A nanobody against a lipoyl-binding domain

The starting design was a 123-residue nanobody set against the strands and adjoining loops of its target, a lipoyl-binding domain-containing protein.

Target sequence: MSIKAPMAGKIITVLVQEGEKVELNQPVLVLEAMKMENDIVAQQDGTVKNILVKEGQMVKAGEELAEIA

Starting nanobody: EVQLVESGGGVVQPGGSLRLSCAASGFTFSMAFMYWYRQAAGIERELIASITKRGNTGYVDSVKGRFTISRDNSENTMYLQMNSLRAEDTGLYYCAARLVSGGGPIGRGSLYWGQGTLVTVSS

Structure prediction before any mutation:
């Protein structure tokens, strides 16, 4: 399952690493948009397969951020 | 009022051990994602360990195998067992809690910090 940016913004923090087990609603990334920090959460239990972004990276709405399996 | 109070810091020789505690109050501890951060002098605060509501743990590479995060929901307390300490582990260690609400891809939550407890590893 792909986690996608819900809006354009800047990746402030990556809270998980590849290979880490995650659970539904766990914060995985923090996205700064409209002068607010937004926790981007896992939509399912799983394992982080890939992290496709880095701290400081600008992203567009719909851009893939991470893969959970 | 949310409070996170760290304890257990101190001075220890390289190779030694310390156990940090984070006592929490003012929120439903069992619903929080809990974290340890550390800050060395002149460096930004860094995430070093995490524990989920269900007890799944994550660690940065520099502490894997040496540090163990755990939580006791009945005592509203999180722990960090630190073994095989090195000089580069010296710093201020912070407890943090992320409380997440909402049902969509964005968690609308609060981030809370403790005051920190100092760990000094020196020979």
């Amino acid at each position: 399952m792909s986690i996608k940016a819900p809006m354009a913004g800047k990746i402030i923090t990556v809270l998980v690493q590849e290979g880490e087990k995650v659970e539904l609603n766990q914060p995985v990334l923090v996205l700064e948009a409209m002068k607010m920090e937004n926790d981007i959460v896992a939509q399912q239990d799983g394992t982080v397969k890939n992290i496709l972004v880095k701290e400081g990276q600008m992203v567009k709405a719909g851009e893939e951020l991470a893969e959970i399996a | 009022e949310v409070q996170l109070v760290e304890s257990g810091g101190g001075v220890v020789q390289p190779g030694g051990s310390l156990r940090l505690s984070c006592a929490a109050s003012g929120f439903t501890f069992s619903m929080a994602f809990m974290y340890w951060y550390r800050q060395a002098a002149g460096i930004e605060r860094e995430l070093i360990a995490s524990i989920t509501k269900r007890g799944n743990t994550g660690y940065v590479d520099s502490v894997k195998g040496r540090f163990t995060i755990s939580r006791d929901n009945s005592e509203n307390t999180m722990y960090l067992q630190m073994n095989s300490l090195r000089a580069e582990d010296t710093g201020l260690y912070y407890c943090a809690a992320r409380l997440v609400s909402g049902g969509g891809p964005i968690g609308r939550g609060s981030l809370y910090w403790g005051q920190g407890t100092l760990v000094t590893v020196s020979s």

Residues are numbered sequentially along each chain, not by an antibody scheme. The binder's CDR1 and CDR2 loops gathered around target E23, while CDR3 ran alongside the target strand carrying D39 and V41. All structures here were computed, and the binding outcomes were predictions drawn from them, not measurements. Each mutant was built on and compared with the baseline, the best design up to that point.

The first mutant was F33H/Y59W/R98A/G104S. Binder F33 had rested on target E23, Q26 and P27, and R98 had formed a salt bridge with target D39. Y59 had grazed target Q17, and the G104 backbone had bonded to target Q43. Here is what the swaps did: they sharply lowered predicted affinity. No reliable pose emerged, and no single swap could be blamed.

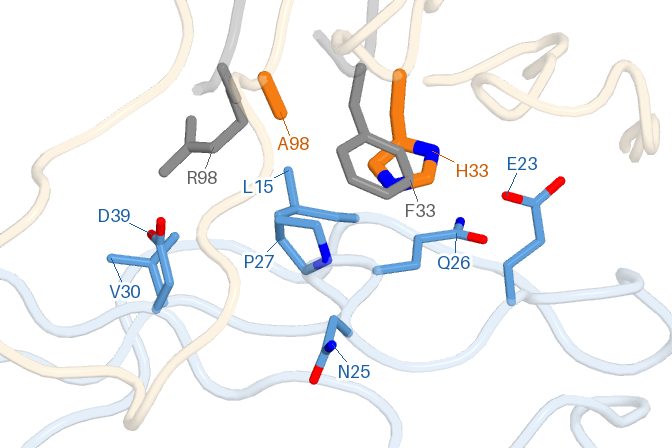
F33H and R98A near target E23, P27 and D39, with old side chains gray, new ones orange and target residues blue. Here and below, any dashes link polar atoms that lie close in one sampled model; the description keeps to bonds found in a majority of the models.

I106M/G107A/R108P/G109S rewrote part of CDR3. I106 had touched target P6 and N38, G107 had paired backbones with target D39, R108 had skimmed target M36 and N38, and G109 had lacked a steady partner. In the model, this seemed to help binding greatly, and it became the baseline. M106 additionally reached target M7 and I40, A107 kept the backbone bond, and S109 hydrogen-bonded to target E37 and D39. Fuller hydrophobic contact and longer strand pairing probably contributed, though no swap was isolated.

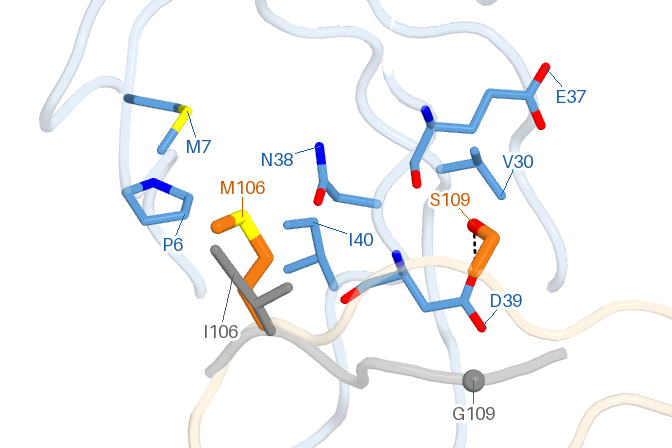
I106M and G109S beside target P6, M7, E37, D39 and I40.

Next came T52M/Y59R/R98L/A107N. T52 had hydrogen-bonded to target E23, Y59 had lain near target Q17, and R98 and A107 had both held target D39. Our calculations indicated that the set strongly disfavored complex formation. The binder could not be placed with confidence, perhaps because nonpolar side chains at 52 and 98 now faced acidic partners.

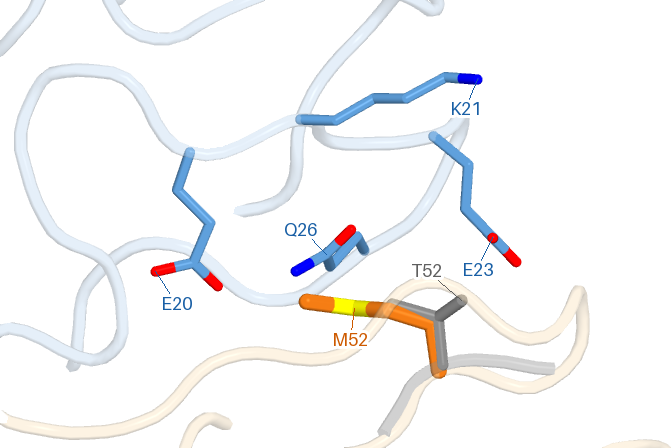
T52M laid onto the earlier pose, near target E23 and Q26.

S50Y enlarged a CDR2 serine that had only brushed target E20. Its effect was to leave predicted affinity about the same, and the baseline stood. The tyrosine met target V16 and hydrogen-bonded to target E20, but binder N56 lost target K21, so gain and loss may have cancelled.

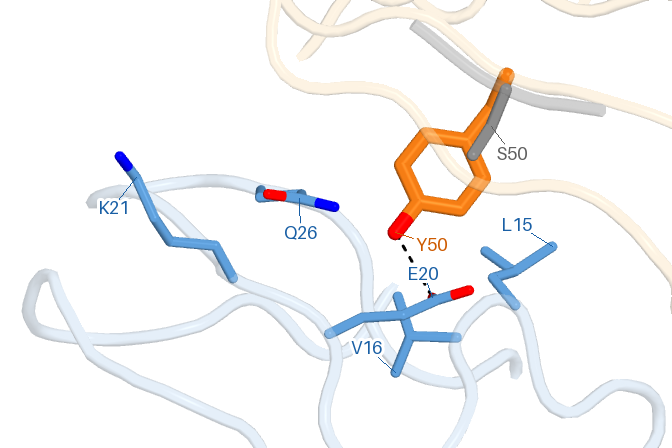
S50Y with target V16, E20 and K21.

In Y35R/Y59M/P105S/S109G, the tyrosines had made only glancing contacts, whereas P105 and S109 had paired backbones with target V41 and E37. On a quick reading, modelled binding seemed badly hurt. No dependable pose was found; removing the proline ring and introducing glycine may have loosened CDR3.

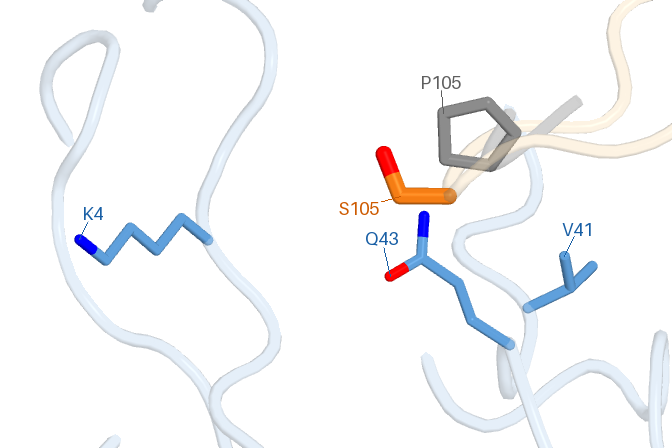
P105S near target V41 and Q43.

R98I replaced just the arginine that lay across target L15 and P27 and paired with target D39. The calculations indicated that this strongly disfavored the complex. The pose became uncertain, suggesting that a short hydrocarbon could not replace arginine's reach and positive charge.

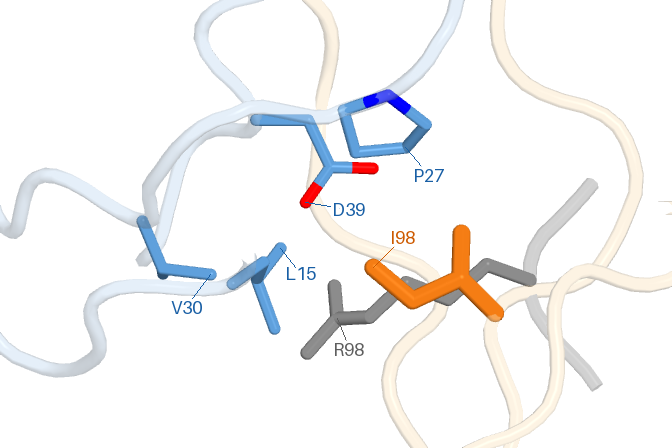
R98I among target L15, P27 and D39.

Y59D/G103L/M106W/P108S changed three lightly engaged residues and the methionine nestled against target P6, M7, N38 and I40. Here the result was lower predicted affinity. W106 kept those partners, but binder S109 lost its bonds to target E37. The bulkier ring or the missing proline may have disturbed the strand pairing.

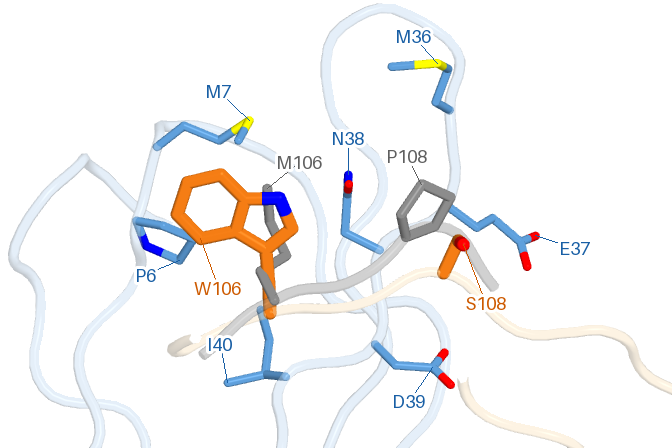
M106W and P108S near target P6, M7, E37 and I40.

F33Q exchanged the CDR1 ring covering target E23, N25, Q26 and P27 for an amide. This seemed to hurt predicted binding. Q33 retained only target Q26, and new contacts from binder R54, N56 and V100 did not compensate. The broad aromatic face probably suited this surface better.

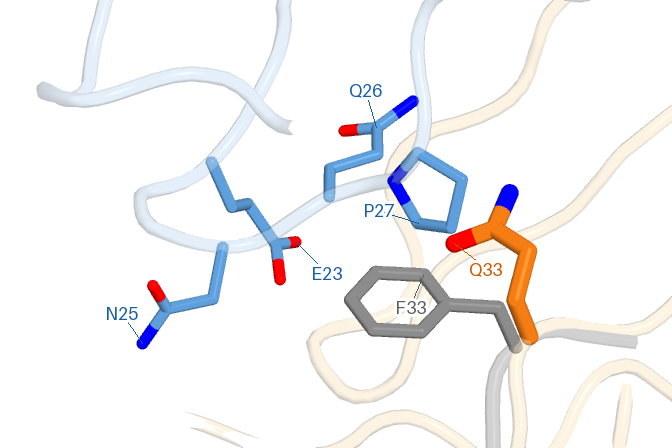
F33Q against target E23, N25, Q26 and P27.

F33N/K53N/V100Y/S109N altered that ring again, along with K53 at the edge of target E23, V100 on target P27, and S109 on target E37 and D39. Our calculations showed complex formation to be heavily disfavored. There was no trustworthy pose to inspect, although losing F33 was a plausible contributor.

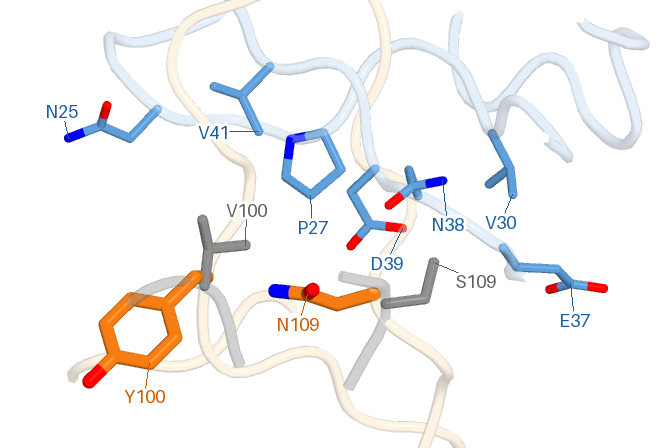
S109N and V100Y laid onto the earlier pose, near target P27, E37 and D39.

M106H changed only the methionine lying against target P6, M7, N38 and I40. What it did was cut predicted affinity steeply. The model gave no settled placement, and a rigid, polar imidazole presumably fitted this largely hydrophobic patch poorly.

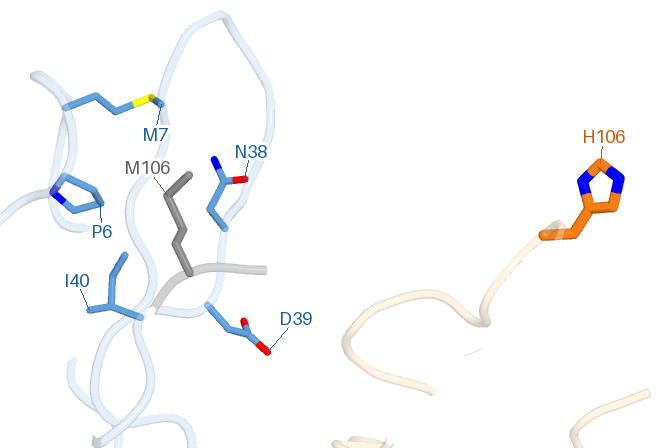
M106H laid onto the earlier pose, beside target P6, M7 and I40.

F33Q/K53Y/R98I/P105Y replaced the ring over target P27, the lysine near target E23, the arginine at target D39 and the proline at target V41. Modelled binding appeared to suffer greatly. No clear pose remained, and the loss was consistent with F33Q and R98I each having been unfavorable alone.

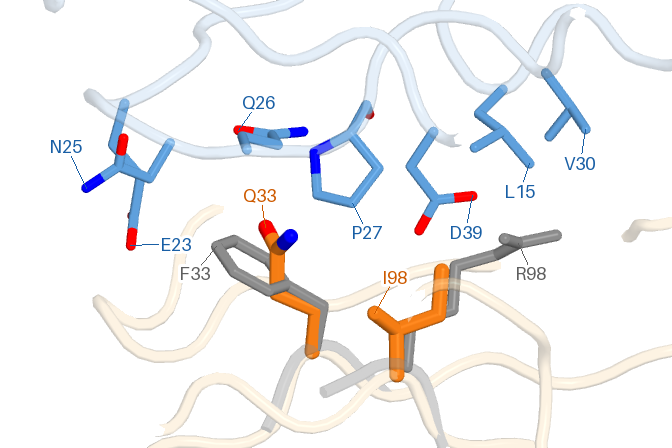
F33Q and R98I laid onto the earlier pose, near target Q26, P27 and D39.

K53R kept the charge of a CDR2 residue in marginal contact with target E23. The calculations indicated that it favored complex formation, and it joined the baseline. R53 still only grazed target E23, while binder S109 gained a bond to the backbone of target N38. The local contacts did not explain the gain.

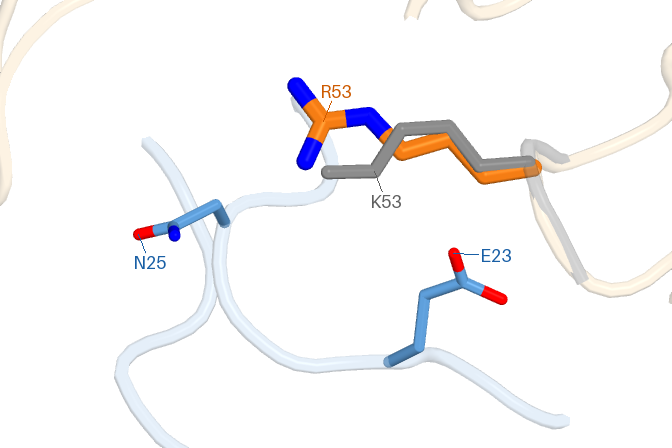
K53R near target E23 and N25.

In R54V/R98Y/P105M/S109R, the original arginines had formed salt bridges with target D45 and D39, and P105 and S109 had bonded to target V41 and E37. Together the swaps lowered predicted affinity greatly. Both original bridges vanished, although R109 made its own to target D39 and the backbone pairing survived. A charge supplied from elsewhere apparently could not make up for the losses.

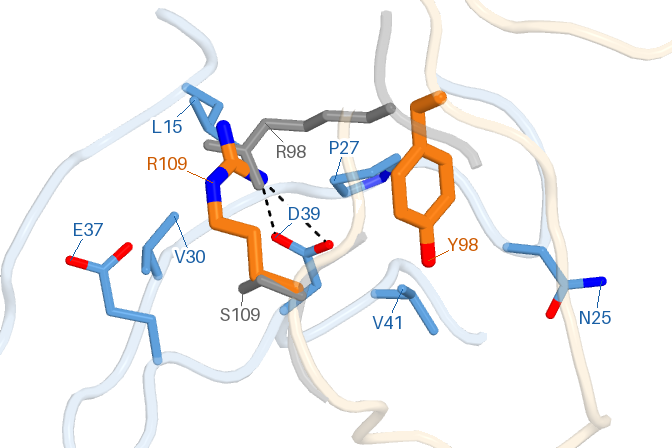
S109R and R98Y with target P27, E37 and D39.

T52S removed a methyl group from the threonine that hydrogen-bonded to target E23 and touched target Q26. This seemed to help predicted binding, and it was carried forward. Serine kept the hydrogen bond and gave up target Q26. The smaller side chain may have positioned its hydroxyl more easily, but no new contact accounted for the improvement.

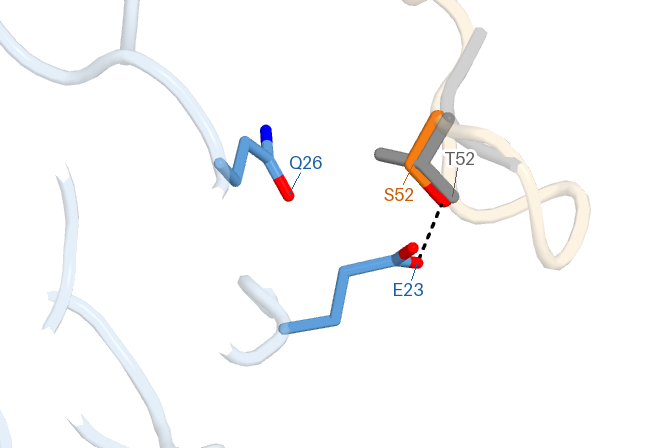
T52S beside target E23 and Q26.

F33L/N56R/R98M/A107L changed the ring over target P27, the asparagine against target K21, and two partners of target D39. Our calculations indicated a strongly disfavored complex. No convincing pose resulted, plausibly in part because methionine, although long, lacked the charge of R98.

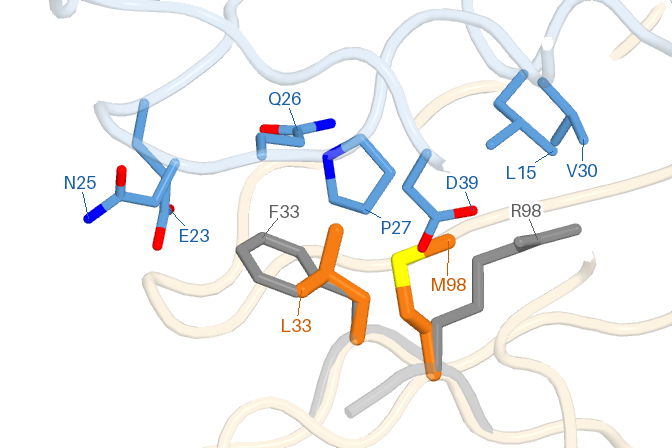
F33L and R98M laid onto the earlier pose, near target L15, P27 and D39.

T28S trimmed a CDR1 residue with no lasting target contact. It left predicted affinity essentially unchanged and was not kept. The serine found no partner either, as expected away from the interface.

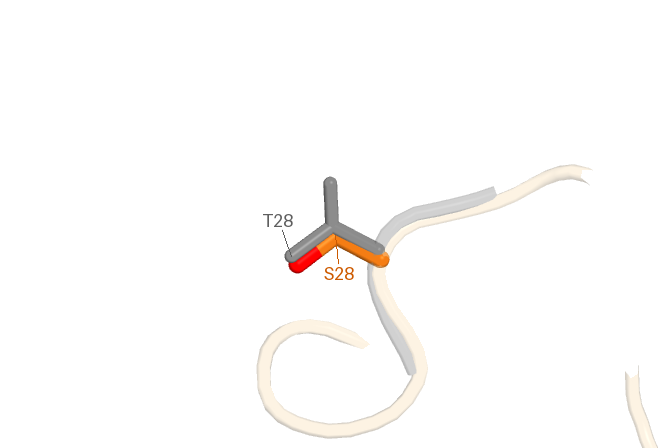
T28S, with no target residue close enough to draw.

M106D put a carboxylate in place of the methionine against target P6, M7, N38 and I40. In the model, this seemed to hurt binding severely. D106 kept only target P6, and bonds from binder P105 to target V41 and from binder S109 to target E37 were lost. A short, charged group on this hydrophobic patch probably unsettled the neighboring loop.

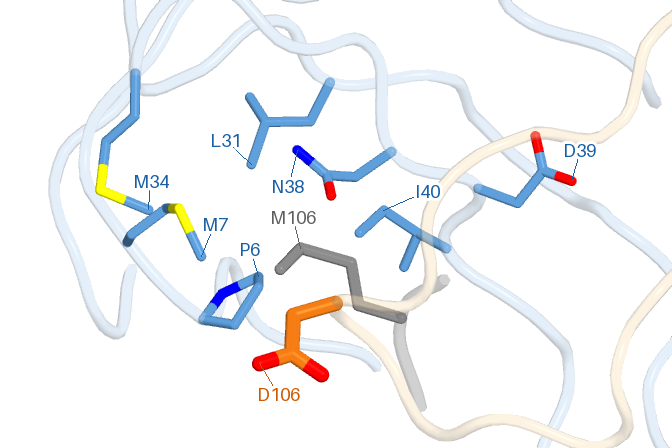
M106D near target P6, M7, N38 and I40.

The best design overall was the baseline reached with T52S. It carried T52S/K53R/I106M/G107A/R108P/G109S and was predicted to bind far better than the start.

Final nanobody: EVQLVESGGGVVQPGGSLRLSCAASGFTFSMAFMYWYRQAAGIERELIASISRRGNTGYVDSVKGRFTISRDNSENTMYLQMNSLRAEDTGLYYCAARLVSGGGPMAPSSLYWGQGTLVTVSS

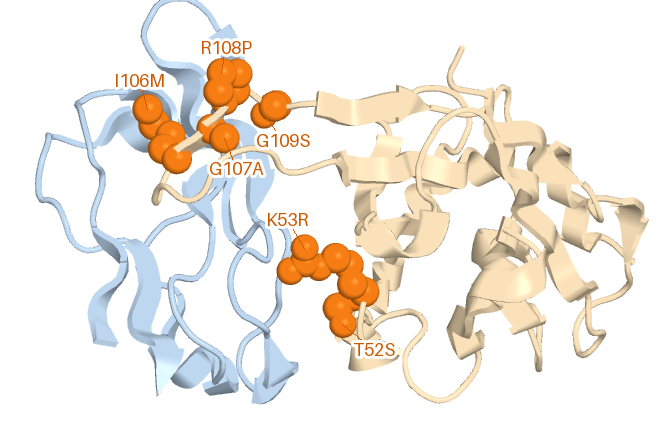
The final complex, with the target pale blue, the binder pale orange and side chains that differ from the start as orange spheres.

For this target, the predictions favored a CDR3 whose backbone paired with target V41, D39 and E37 through binder P105, A107 and S109, with the serine hydroxyl adding hydrogen bonds. The largest gain came from changing positions 106 to 109 as a group. Single swaps supported a flexible, hydrophobic methionine at 106 against target P6, M7 and I40, an arginine at 98 to meet target D39, and an aromatic ring at 33 over target Q26 and P27. Near target E23, the predictions preferred a small hydroxyl side chain at binder 52 and, for unclear reasons, arginine at 53. They argued against histidine or aspartate at 106, against giving up F33 or R98, and against assuming that an added contact meant a better design.